Designing an antibody Fv against a glutathione S-transferase

An arginine on a helix stands out in this site on the target, a glutathione S-transferase from Chloroflexota. The starting antibody Fv reaches it with both chains, offering an acid to its charge and aromatic rings to its flanks. Nothing here is measured: the structures are predicted, and each effect reflects how a model rates the interface.

Target: MGEYRPASLAVEGFIHASLPGQVLGVANRFYAGRQDLLLLWIDPQRLRPTIRYELADGDLFPHLYGALNLEAVLAVVSFQPDADGIFRRLPPGA

Starting Fv: VH: DVQLQESGPGLVKPSQSLSLTCTVTGYIRATEYLYNWIRQFPGNKLEWMGYINSEDTTKYNPSLKSRISITRDTSKNQFFLQLNSVTTEDTATYYCAIFTFSGEYWGQGTLVTVSA VL: DIVLTQSPTIMSVSPGEKVTLTCSASSSVLSDNLYWYQQKPGSSPKVWIYSTSNLASGVPARFSGSGSGTSYSLTISSMEAEDAASYFCLQSYQLPWTFGGGTKLELK

Computed backbone of the complex, before any changes:
């Protein structure tokens, strides 16, 4: 397994993440109707990159300053909206 | 320093098409963008018209569906609104806006009057 | 479409008074997706409160937001002259995104 380096790491210097309570709002705002999302459940205790909680949209969001080491990924699950395209619930946990 | 500026004709005749350009100056450090058009009618009512995202997927207000097209040109740092078959009810101030994970950027708005 | 209703259309308030602006949704929305915008004449709307209760950068602490489901509010603990503006709620829960009709807040 290795690491995950999304485009934001090169462009912005960090990876955008969300706390569980922040996920649905972000999905509805930026990803309405998307059927192909994956949700990565991350154990912050296993992360190698520094986590900083930084202000975005008036709230503190976790930002990962470095590549996501895959040992920190507890589960990868399909994340789909309801039939009407609205995200109302997180998928069952790992 | 990021600035958005709407440009295009301020007067359009009924049944013609309204075409606007949003020009972005400065640099937004982001990878996920929603490039929006939002209009404000006389009387101050706001309407979200639609967006195009970083992957060129579009979402439009169904009230405009067959009349609206949003496109972008990343090489010129611009995105565009076309609204076909306009009527006097399309008279409004038109705003472009970019939404990112870190914040929102809005243009100053441009008044478009539809009049015979 | 989710209709957001703001009443009254105009509210006049004396300096120092507490202000409560309301936004009612025609069906339940996620509080994370309910936003408030401030607009002054001649300017574009500015996001004022994100996700029901999270103040945008630079917004004075006298502002607060609350609500859930179909009922949301923006509160100013003590009205100041600079707070005179129009305020709009927005939901980004269900496409199409919709704004409330706005409340024009005036200083008495």
């Amino acid at each position: 397994m290795g690491e995950y380096r999304p485009a934001s790491l090169a462009v912005e210097g960090f990876i955008h993440a969300s706390l569980p309570g922040q996920v649905l709002g972000v999905a509805n705002r930026f990803y309405a109707g998307r059927q192909d999302l994956l949700l990565l459940w991350i154990d912050p205790q296993r992360l190698r990159p520094t986590i900083r909680y930084e202000l975005a949209d008036g709230d503190l969001f976790p930002h990962l300053y470095g590549a996501l080491n895959l040992e920190a990924v507890l589960a990868v699950v399909s994340f789909q909206p309801d039939a009407d395209g609205i995200f109302r619930r997180l998928p069952p946990g790992a | 320093d990021v600035q958005l500026q709407e440009s295009g004709p301020g007067l359009v005749k009924p049944s013609q098409s309204l075409s606007l350009t949003c020009t972005v100056t400065g640099y937004i450090r982001a990878t996920e963008y929603l490039y929006n058009w939002i209009r404000q009618f006389p009387g101050n009512k706001l309407e979200w018209m639609g967006y195009i995202n970083s992957e060129d997927t579009t979402k439009y207000n169904p009230s405009l569906k067959s009349r609206i097209s949003i496109t972008r040109d990343t090489s010129k740092n611009q995105f565009f609104l076309q609204l076909n078959s306009v009527t006097t009810e399309d008279t409004a101030t038109y705003y472009c806006a970019i939404f990112t994970f870190s914040g929102e950027y809005w243009g100053q708005g441009t008044l478009v009057t539809v009049s015979a | 479409d989710i209709v957001l209703t703001q009443s009254p259309t105009i509210m006049s308030v004396s300096p120092g008074e507490k202000v409560t602006l309301t936004c009612s949704a025609s069906s339940s929305v996620l509080s994370d997706n309910l936003y408030w915008y401030q607009q002054k004449p001649g300017s574009s709307p500015k996001v004022w409160i994100y996700s029901t209760s999270n103040l945008a950068s630079g917004v004075p602490a006298r502002f607060s937001g609350s609500g859930s489901g179909t009922s949301y509010s923006l509160t100013i603990s003590s009205m100041e002259a600079e707070d005179a503006a129009s305020y709009f709620c927005l939901q980004s829960y269900q496409l199409p995104w919709t704004f409330g009709g706005g409340t024009k807040l005036e200083l008495k």

Numbering runs sequentially along each chain, and binder residues are marked heavy or light. Each variant is built on and compared with the reference, the best design so far.

We begin with heavy p.Arg29Lys + light p.Ser92Asp. Heavy Arg29, in CDR-H1, hydrogen-bonds to the backbone of target Val11, while light Ser92, in CDR-L3, rests against that prominent arginine, target Arg29. Predicted affinity is about unchanged, so the reference stays. The aspartate adds a salt bridge to target Arg29 and the lysine loses the backbone bond, so gain and loss may cancel.

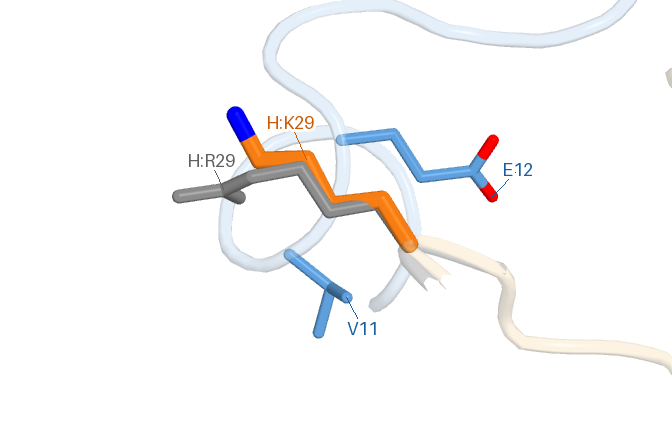
Heavy p.Arg29Lys beside target Val11 and Glu12, with the old side chain gray, the new one orange and target residues blue. Only one of the repeated predictions is pictured each time, with dashes for its possible hydrogen bonds; some don't hold up in repeat predictions, and the text doesn't count them.

In light p.Asn54His + light p.Tyr93Ser, the CDR-L2 asparagine starts against target Gly58 and Asp59, and the CDR-L3 tyrosine lies on target Ile86 and hydrogen-bonds to Arg88. Predicted affinity is lower. Histidine keeps its neighbours, but serine only grazes Ile86 and loses the bond, which is the likelier cost.

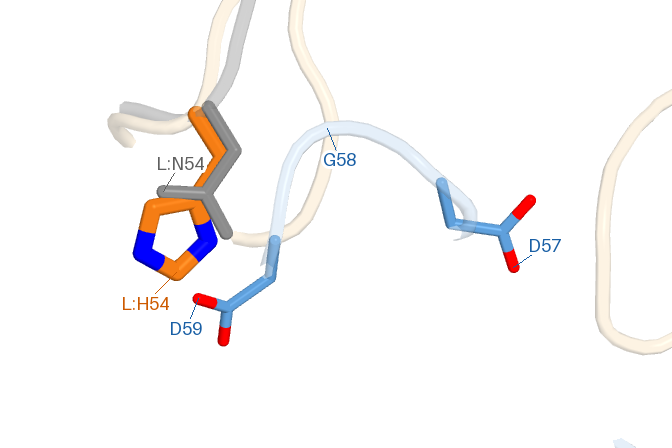
Light p.Asn54His with target Asp57, Gly58 and Asp59.

Consider light p.Asp32Tyr + light p.Gln94Leu. The CDR-L1 aspartate touches target Gly25, and the CDR-L3 glutamine touches target Ile86. This variant has lower predicted affinity. Both contacts survive and the tyrosine also reaches target Gln22, although light Asn54 leaves target Asp59. The contacts offer no clear explanation.

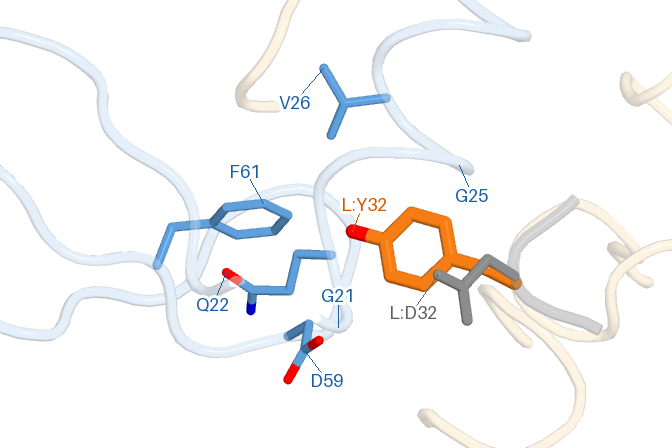
Light p.Asp32Tyr near target Gly21, Gln22, Gly25 and Val26.

Heavy p.Leu34Tyr + heavy p.Tyr51Phe changes a CDR-H1 leucine lying against target Phe30 and a CDR-H2 tyrosine that just brushes target Ala32. Predicted affinity comes out lower. The new tyrosine keeps Phe30 and bonds to its backbone, but the phenylalanine finds no lasting partner and heavy Arg29 loses its bond to target Val11. The larger ring may displace CDR-H1.

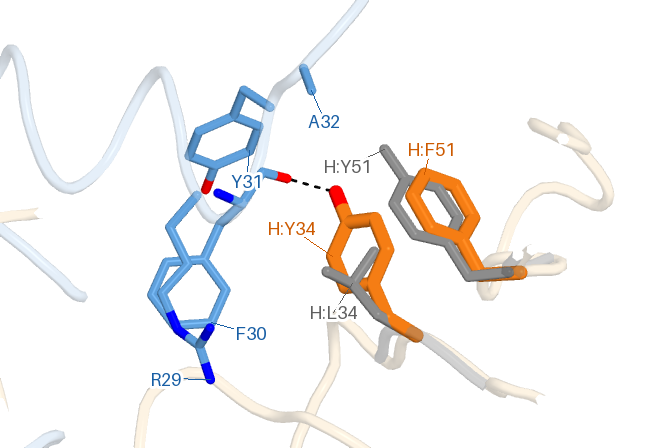
Heavy p.Leu34Tyr + heavy p.Tyr51Phe with target Arg29, Phe30, Tyr31 and Ala32.

Light p.Tyr35Arg + light p.Ser92Gly replaces two neighbours of target Arg29, of which the CDR-L1 tyrosine also hydrogen-bonds to it. Predicted affinity is higher, and both swaps enter the reference. Light Arg35 lies against target Arg29 despite their like charges and forms a salt bridge with target Asp57. In CDR-H3, heavy Phe101 and Ser102 gain backbone-to-backbone bonds with Asp57, and heavy Phe99 meets target Arg29. Securing Asp57 plausibly outweighs the repulsion, with glycine perhaps making room, but the two contributions cannot be separated.

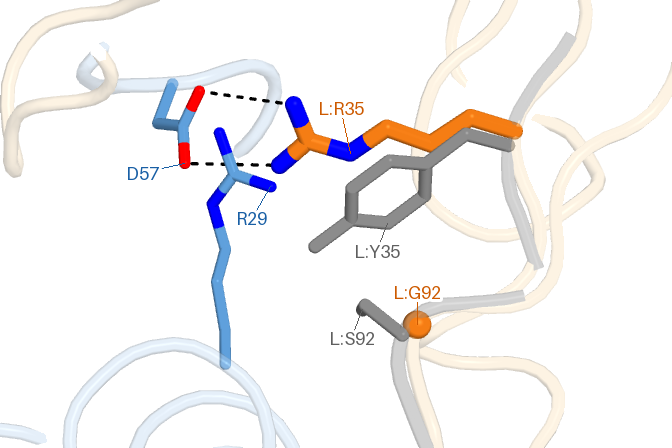
Light p.Tyr35Arg + light p.Ser92Gly with target Arg29 and Asp57.

Heavy p.Phe99Tyr + light p.Leu95Ile alters the ring now touching target Arg29 and a CDR-L3 leucine on target Ala32. Predicted affinity is much lower. Tyrosine still meets Arg29, but isoleucine hardly reaches Ala32, and the CDR-H3 backbone bonds to target Asp57 disappear. Even these conservative swaps seem able to shift a loop.

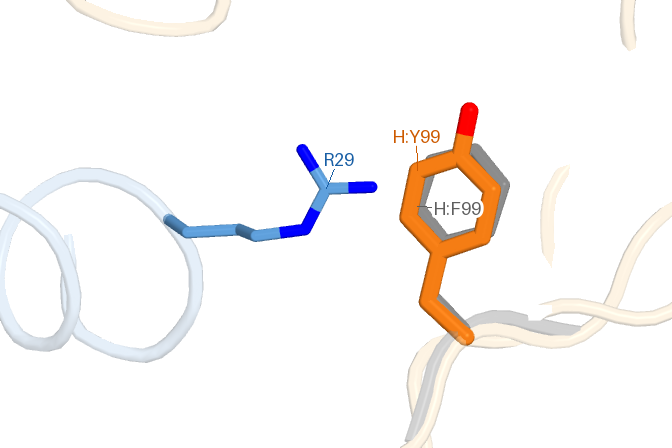
Heavy p.Phe99Tyr beside target Arg29.

Now take heavy p.Tyr27Trp + heavy p.Phe101Leu. The CDR-H1 tyrosine skims target Val11, while the phenylalanine sits against target His16 and Phe30 and bonds to Asp57 through its backbone. The result is a much lower predicted affinity. Tryptophan makes no stable contact, and leucine keeps His16 and Phe30 without the backbone bond. The shorter leucine may fill this space poorly, or tryptophan may disturb its own loop.

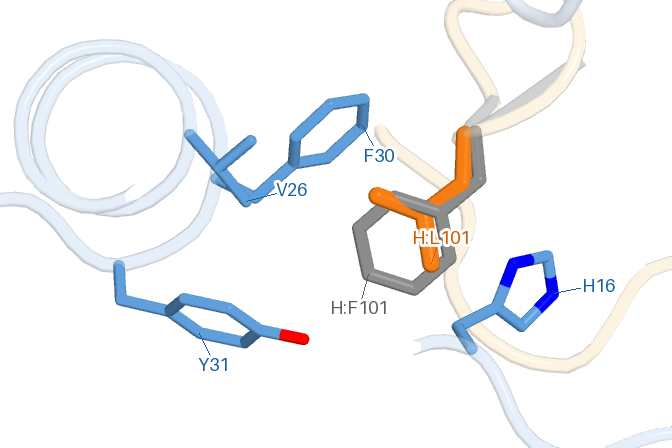
Heavy p.Phe101Leu among target His16, Val26, Phe30 and Tyr31.

In heavy p.Thr31Pro + heavy p.Phe99Ile, the CDR-H1 threonine starts nestled against target Ala7, Ser8 and Val11, bonding to Glu12 through both backbone and side chain. The phenylalanine flanks target Arg29. Predicted affinity is far lower, and the Fv cannot be placed reliably. Proline has neither an amide hydrogen nor a hydroxyl to offer Glu12, a plausible cause, though losing the ring may also matter.

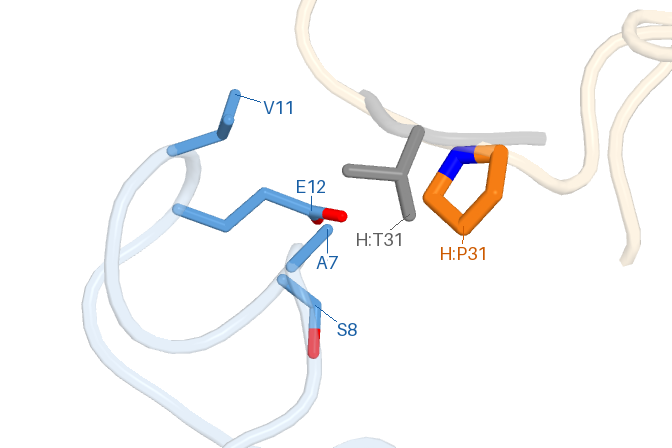
Heavy p.Thr31Pro, overlaid on the reference pose, with target Ala7, Ser8, Val11 and Glu12.

Heavy p.Glu55Leu + light p.Tyr93Asn replaces the CDR-H2 salt-bridge partner of target Arg34 and the tyrosine at target Ile86 and Arg88. Here predicted affinity is much lower. No dependable pose emerges, so new contacts are unknown. Leucine cannot pair with a charge and asparagine lacks the ring, so two anchors may go at once.

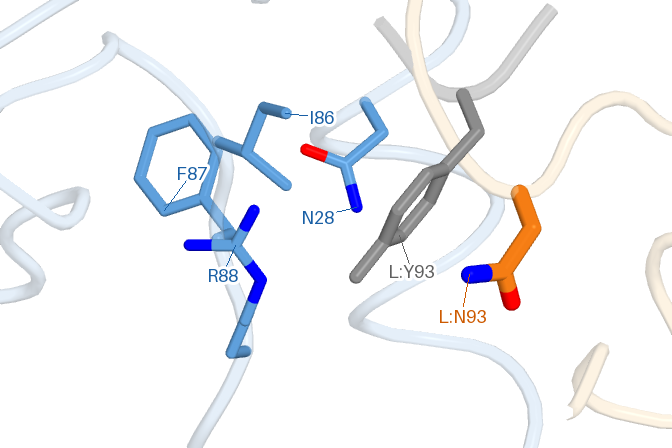
Light p.Tyr93Asn with target Asn28, Ile86, Phe87 and Arg88.

Heavy p.Arg29Tyr + heavy p.Leu34Phe puts rings in place of the arginine bonded to target Val11 and the leucine on target Phe30. Predicted affinity ends up far lower, and the binding arrangement is uncertain. Added bulk in CDR-H1 is a possible reason, consistent with the earlier tyrosine at heavy position 34.

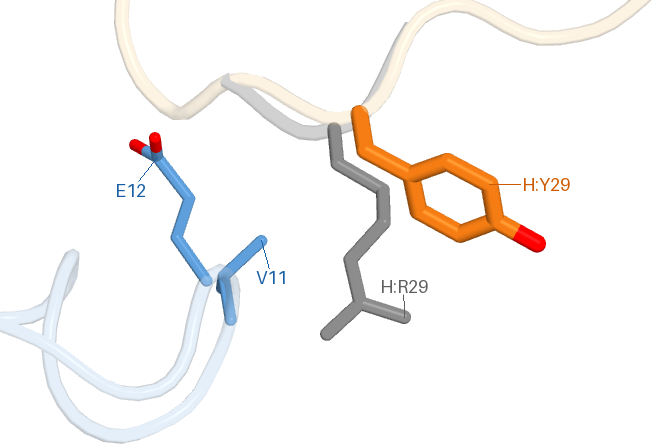
Heavy p.Arg29Tyr near target Val11 and Glu12.

With heavy p.Glu55Ala + heavy p.Gly103His, the residues exchanged are the acid paired with target Arg34 and a CDR-H3 glycine at the fringe of target Asp57. The pair gives much lower predicted affinity. Alanine loses the salt bridge, histidine adds little contact, and heavy Phe101 loses its bond to Asp57. The missing charge pair or a less flexible CDR-H3 could be responsible, despite some new packing nearby.

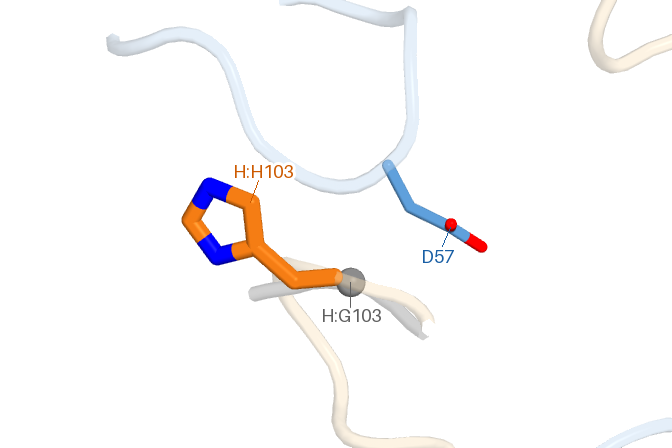
Heavy p.Gly103His beside target Asp57.

Heavy p.Thr31Ala + light p.Arg35Lys changes the threonine that holds target Glu12 and the arginine bridging to target Asp57. Predicted affinity is much lower. Alanine retains only target Ser8 and the backbone bond to Glu12. Lysine stays near target Arg29 without bridging to Asp57, and heavy Phe101 and Ser102 lose their bonds there, though heavy Gly103 gains one. Lysine appears to keep the repulsion without the compensation, and alanine may add to the loss.

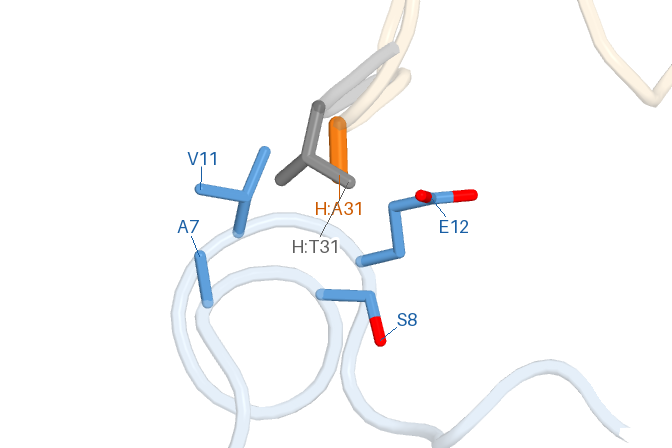
Heavy p.Thr31Ala with target Ala7, Ser8, Val11 and Glu12.

Heavy p.Glu32Asp + heavy p.Leu34Gly shortens two CDR-H1 residues, one in faint contact with target Tyr31 and the other against target Phe30. Predicted affinity is far lower, with no trustworthy pose. Glycine presumably leaves Phe30 uncovered and loosens the loop, though the aspartate may share the blame.

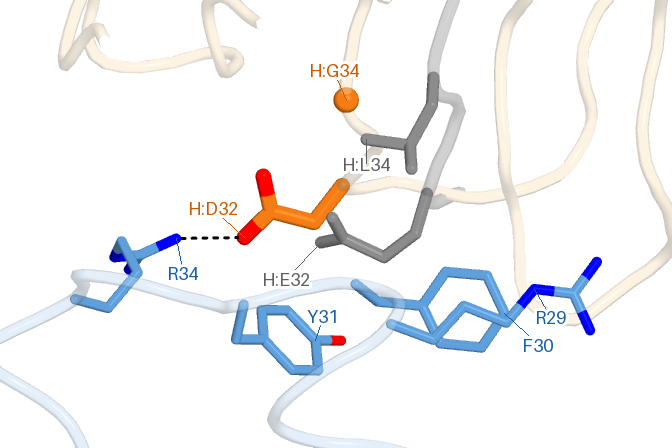
Heavy p.Glu32Asp + heavy p.Leu34Gly with target Arg29, Phe30, Tyr31 and Arg34.

Heavy p.Arg29Ser + light p.Tyr93Arg revisits the partner of the target Val11 backbone and the ring at target Ile86 and Arg88. Lower predicted affinity follows. Serine preserves the backbone bond. The new arginine still touches Ile86 but brings a like charge to Arg88 in place of a hydrogen bond, which is the probable penalty.

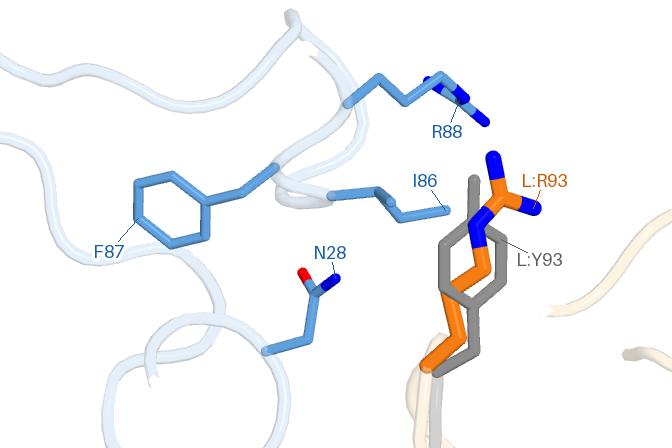
Light p.Tyr93Arg with target Asn28, Ile86, Phe87 and Arg88.

Both swaps in heavy p.Phe101Pro + heavy p.Gly103His lie in CDR-H3, where the phenylalanine meets target His16, Phe30 and Asp57 and the glycine skirts Asp57. Predicted affinity is much lower. Proline still touches His16 and Phe30 and histidine stays marginal, but heavy positions 101 and 102 lose their backbone bonds to Asp57. Adding proline while removing glycine likely reshapes the loop.

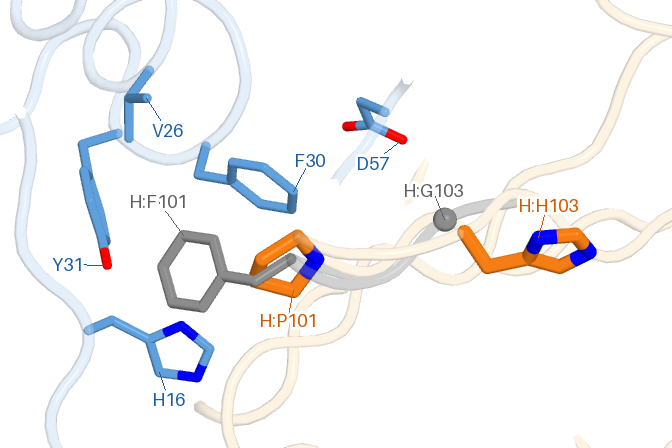
Heavy p.Phe101Pro + heavy p.Gly103His with target His16, Phe30 and Asp57.

Heavy p.Phe101Arg + light p.Tyr50His exchanges the same phenylalanine and a framework tyrosine resting on target Asp57 and Gly58. Predicted affinity is higher, and this variant becomes the reference. Arginine keeps target His16 and Phe30 but gives up the backbone bond to Asp57. Histidine retains the tyrosine's contacts and bonds to the Asp57 backbone, while heavy Glu32 gains a bond to target Tyr31. Arginine's long, flat-ended side chain may replace a ring better than leucine or proline does, although the gain could equally come from histidine.

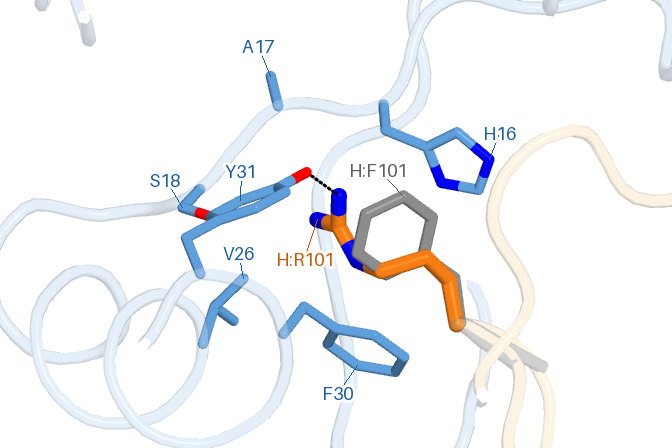
Heavy p.Phe101Arg among target His16, Ser18, Val26, Phe30 and Tyr31.

The best design overall carries heavy p.Phe101Arg + light p.Tyr35Arg + light p.Tyr50His + light p.Ser92Gly. Its predicted affinity is much higher than that of the starting Fv, and its interface is modelled with confidence.

Final Fv: VH: DVQLQESGPGLVKPSQSLSLTCTVTGYIRATEYLYNWIRQFPGNKLEWMGYINSEDTTKYNPSLKSRISITRDTSKNQFFLQLNSVTTEDTATYYCAIFTRSGEYWGQGTLVTVSA VL: DIVLTQSPTIMSVSPGEKVTLTCSASSSVLSDNLRWYQQKPGSSPKVWIHSTSNLASGVPARFSGSGSGTSYSLTISSMEAEDAASYFCLQGYQLPWTFGGGTKLELK

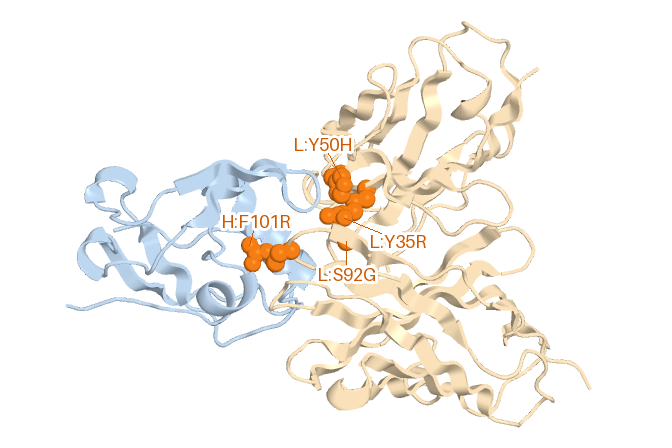
The final complex, with the target pale blue, the binder pale orange and side chains that differ from the start as orange spheres.

What does this target want? Every swap comes paired, so preferences at single positions remain inferences. At the centre, the predictions favor enclosing target Arg29 with rings, heavy Phe99 and light Trp97, and an acid, heavy Glu104. They also favor holding target Asp57 through a salt bridge from light Arg35, accompanied by a small light Gly92, and through hydrogen bonds from light His50 and the heavy Ser102 backbone.

Around that centre, they favor a long side chain such as arginine at heavy 101 against target His16 and Phe30, and a medium-sized hydrophobic one, leucine, at heavy 34. The outer anchors are heavy Thr31 for target Glu12, heavy Glu55 for target Arg34, and light Tyr93 for target Ile86 and Arg88. The predictions disfavor variants with proline at heavy 31 or 101, rings or glycine at heavy 34, histidine at heavy 103, lysine at light 35, or any of those outer anchors replaced.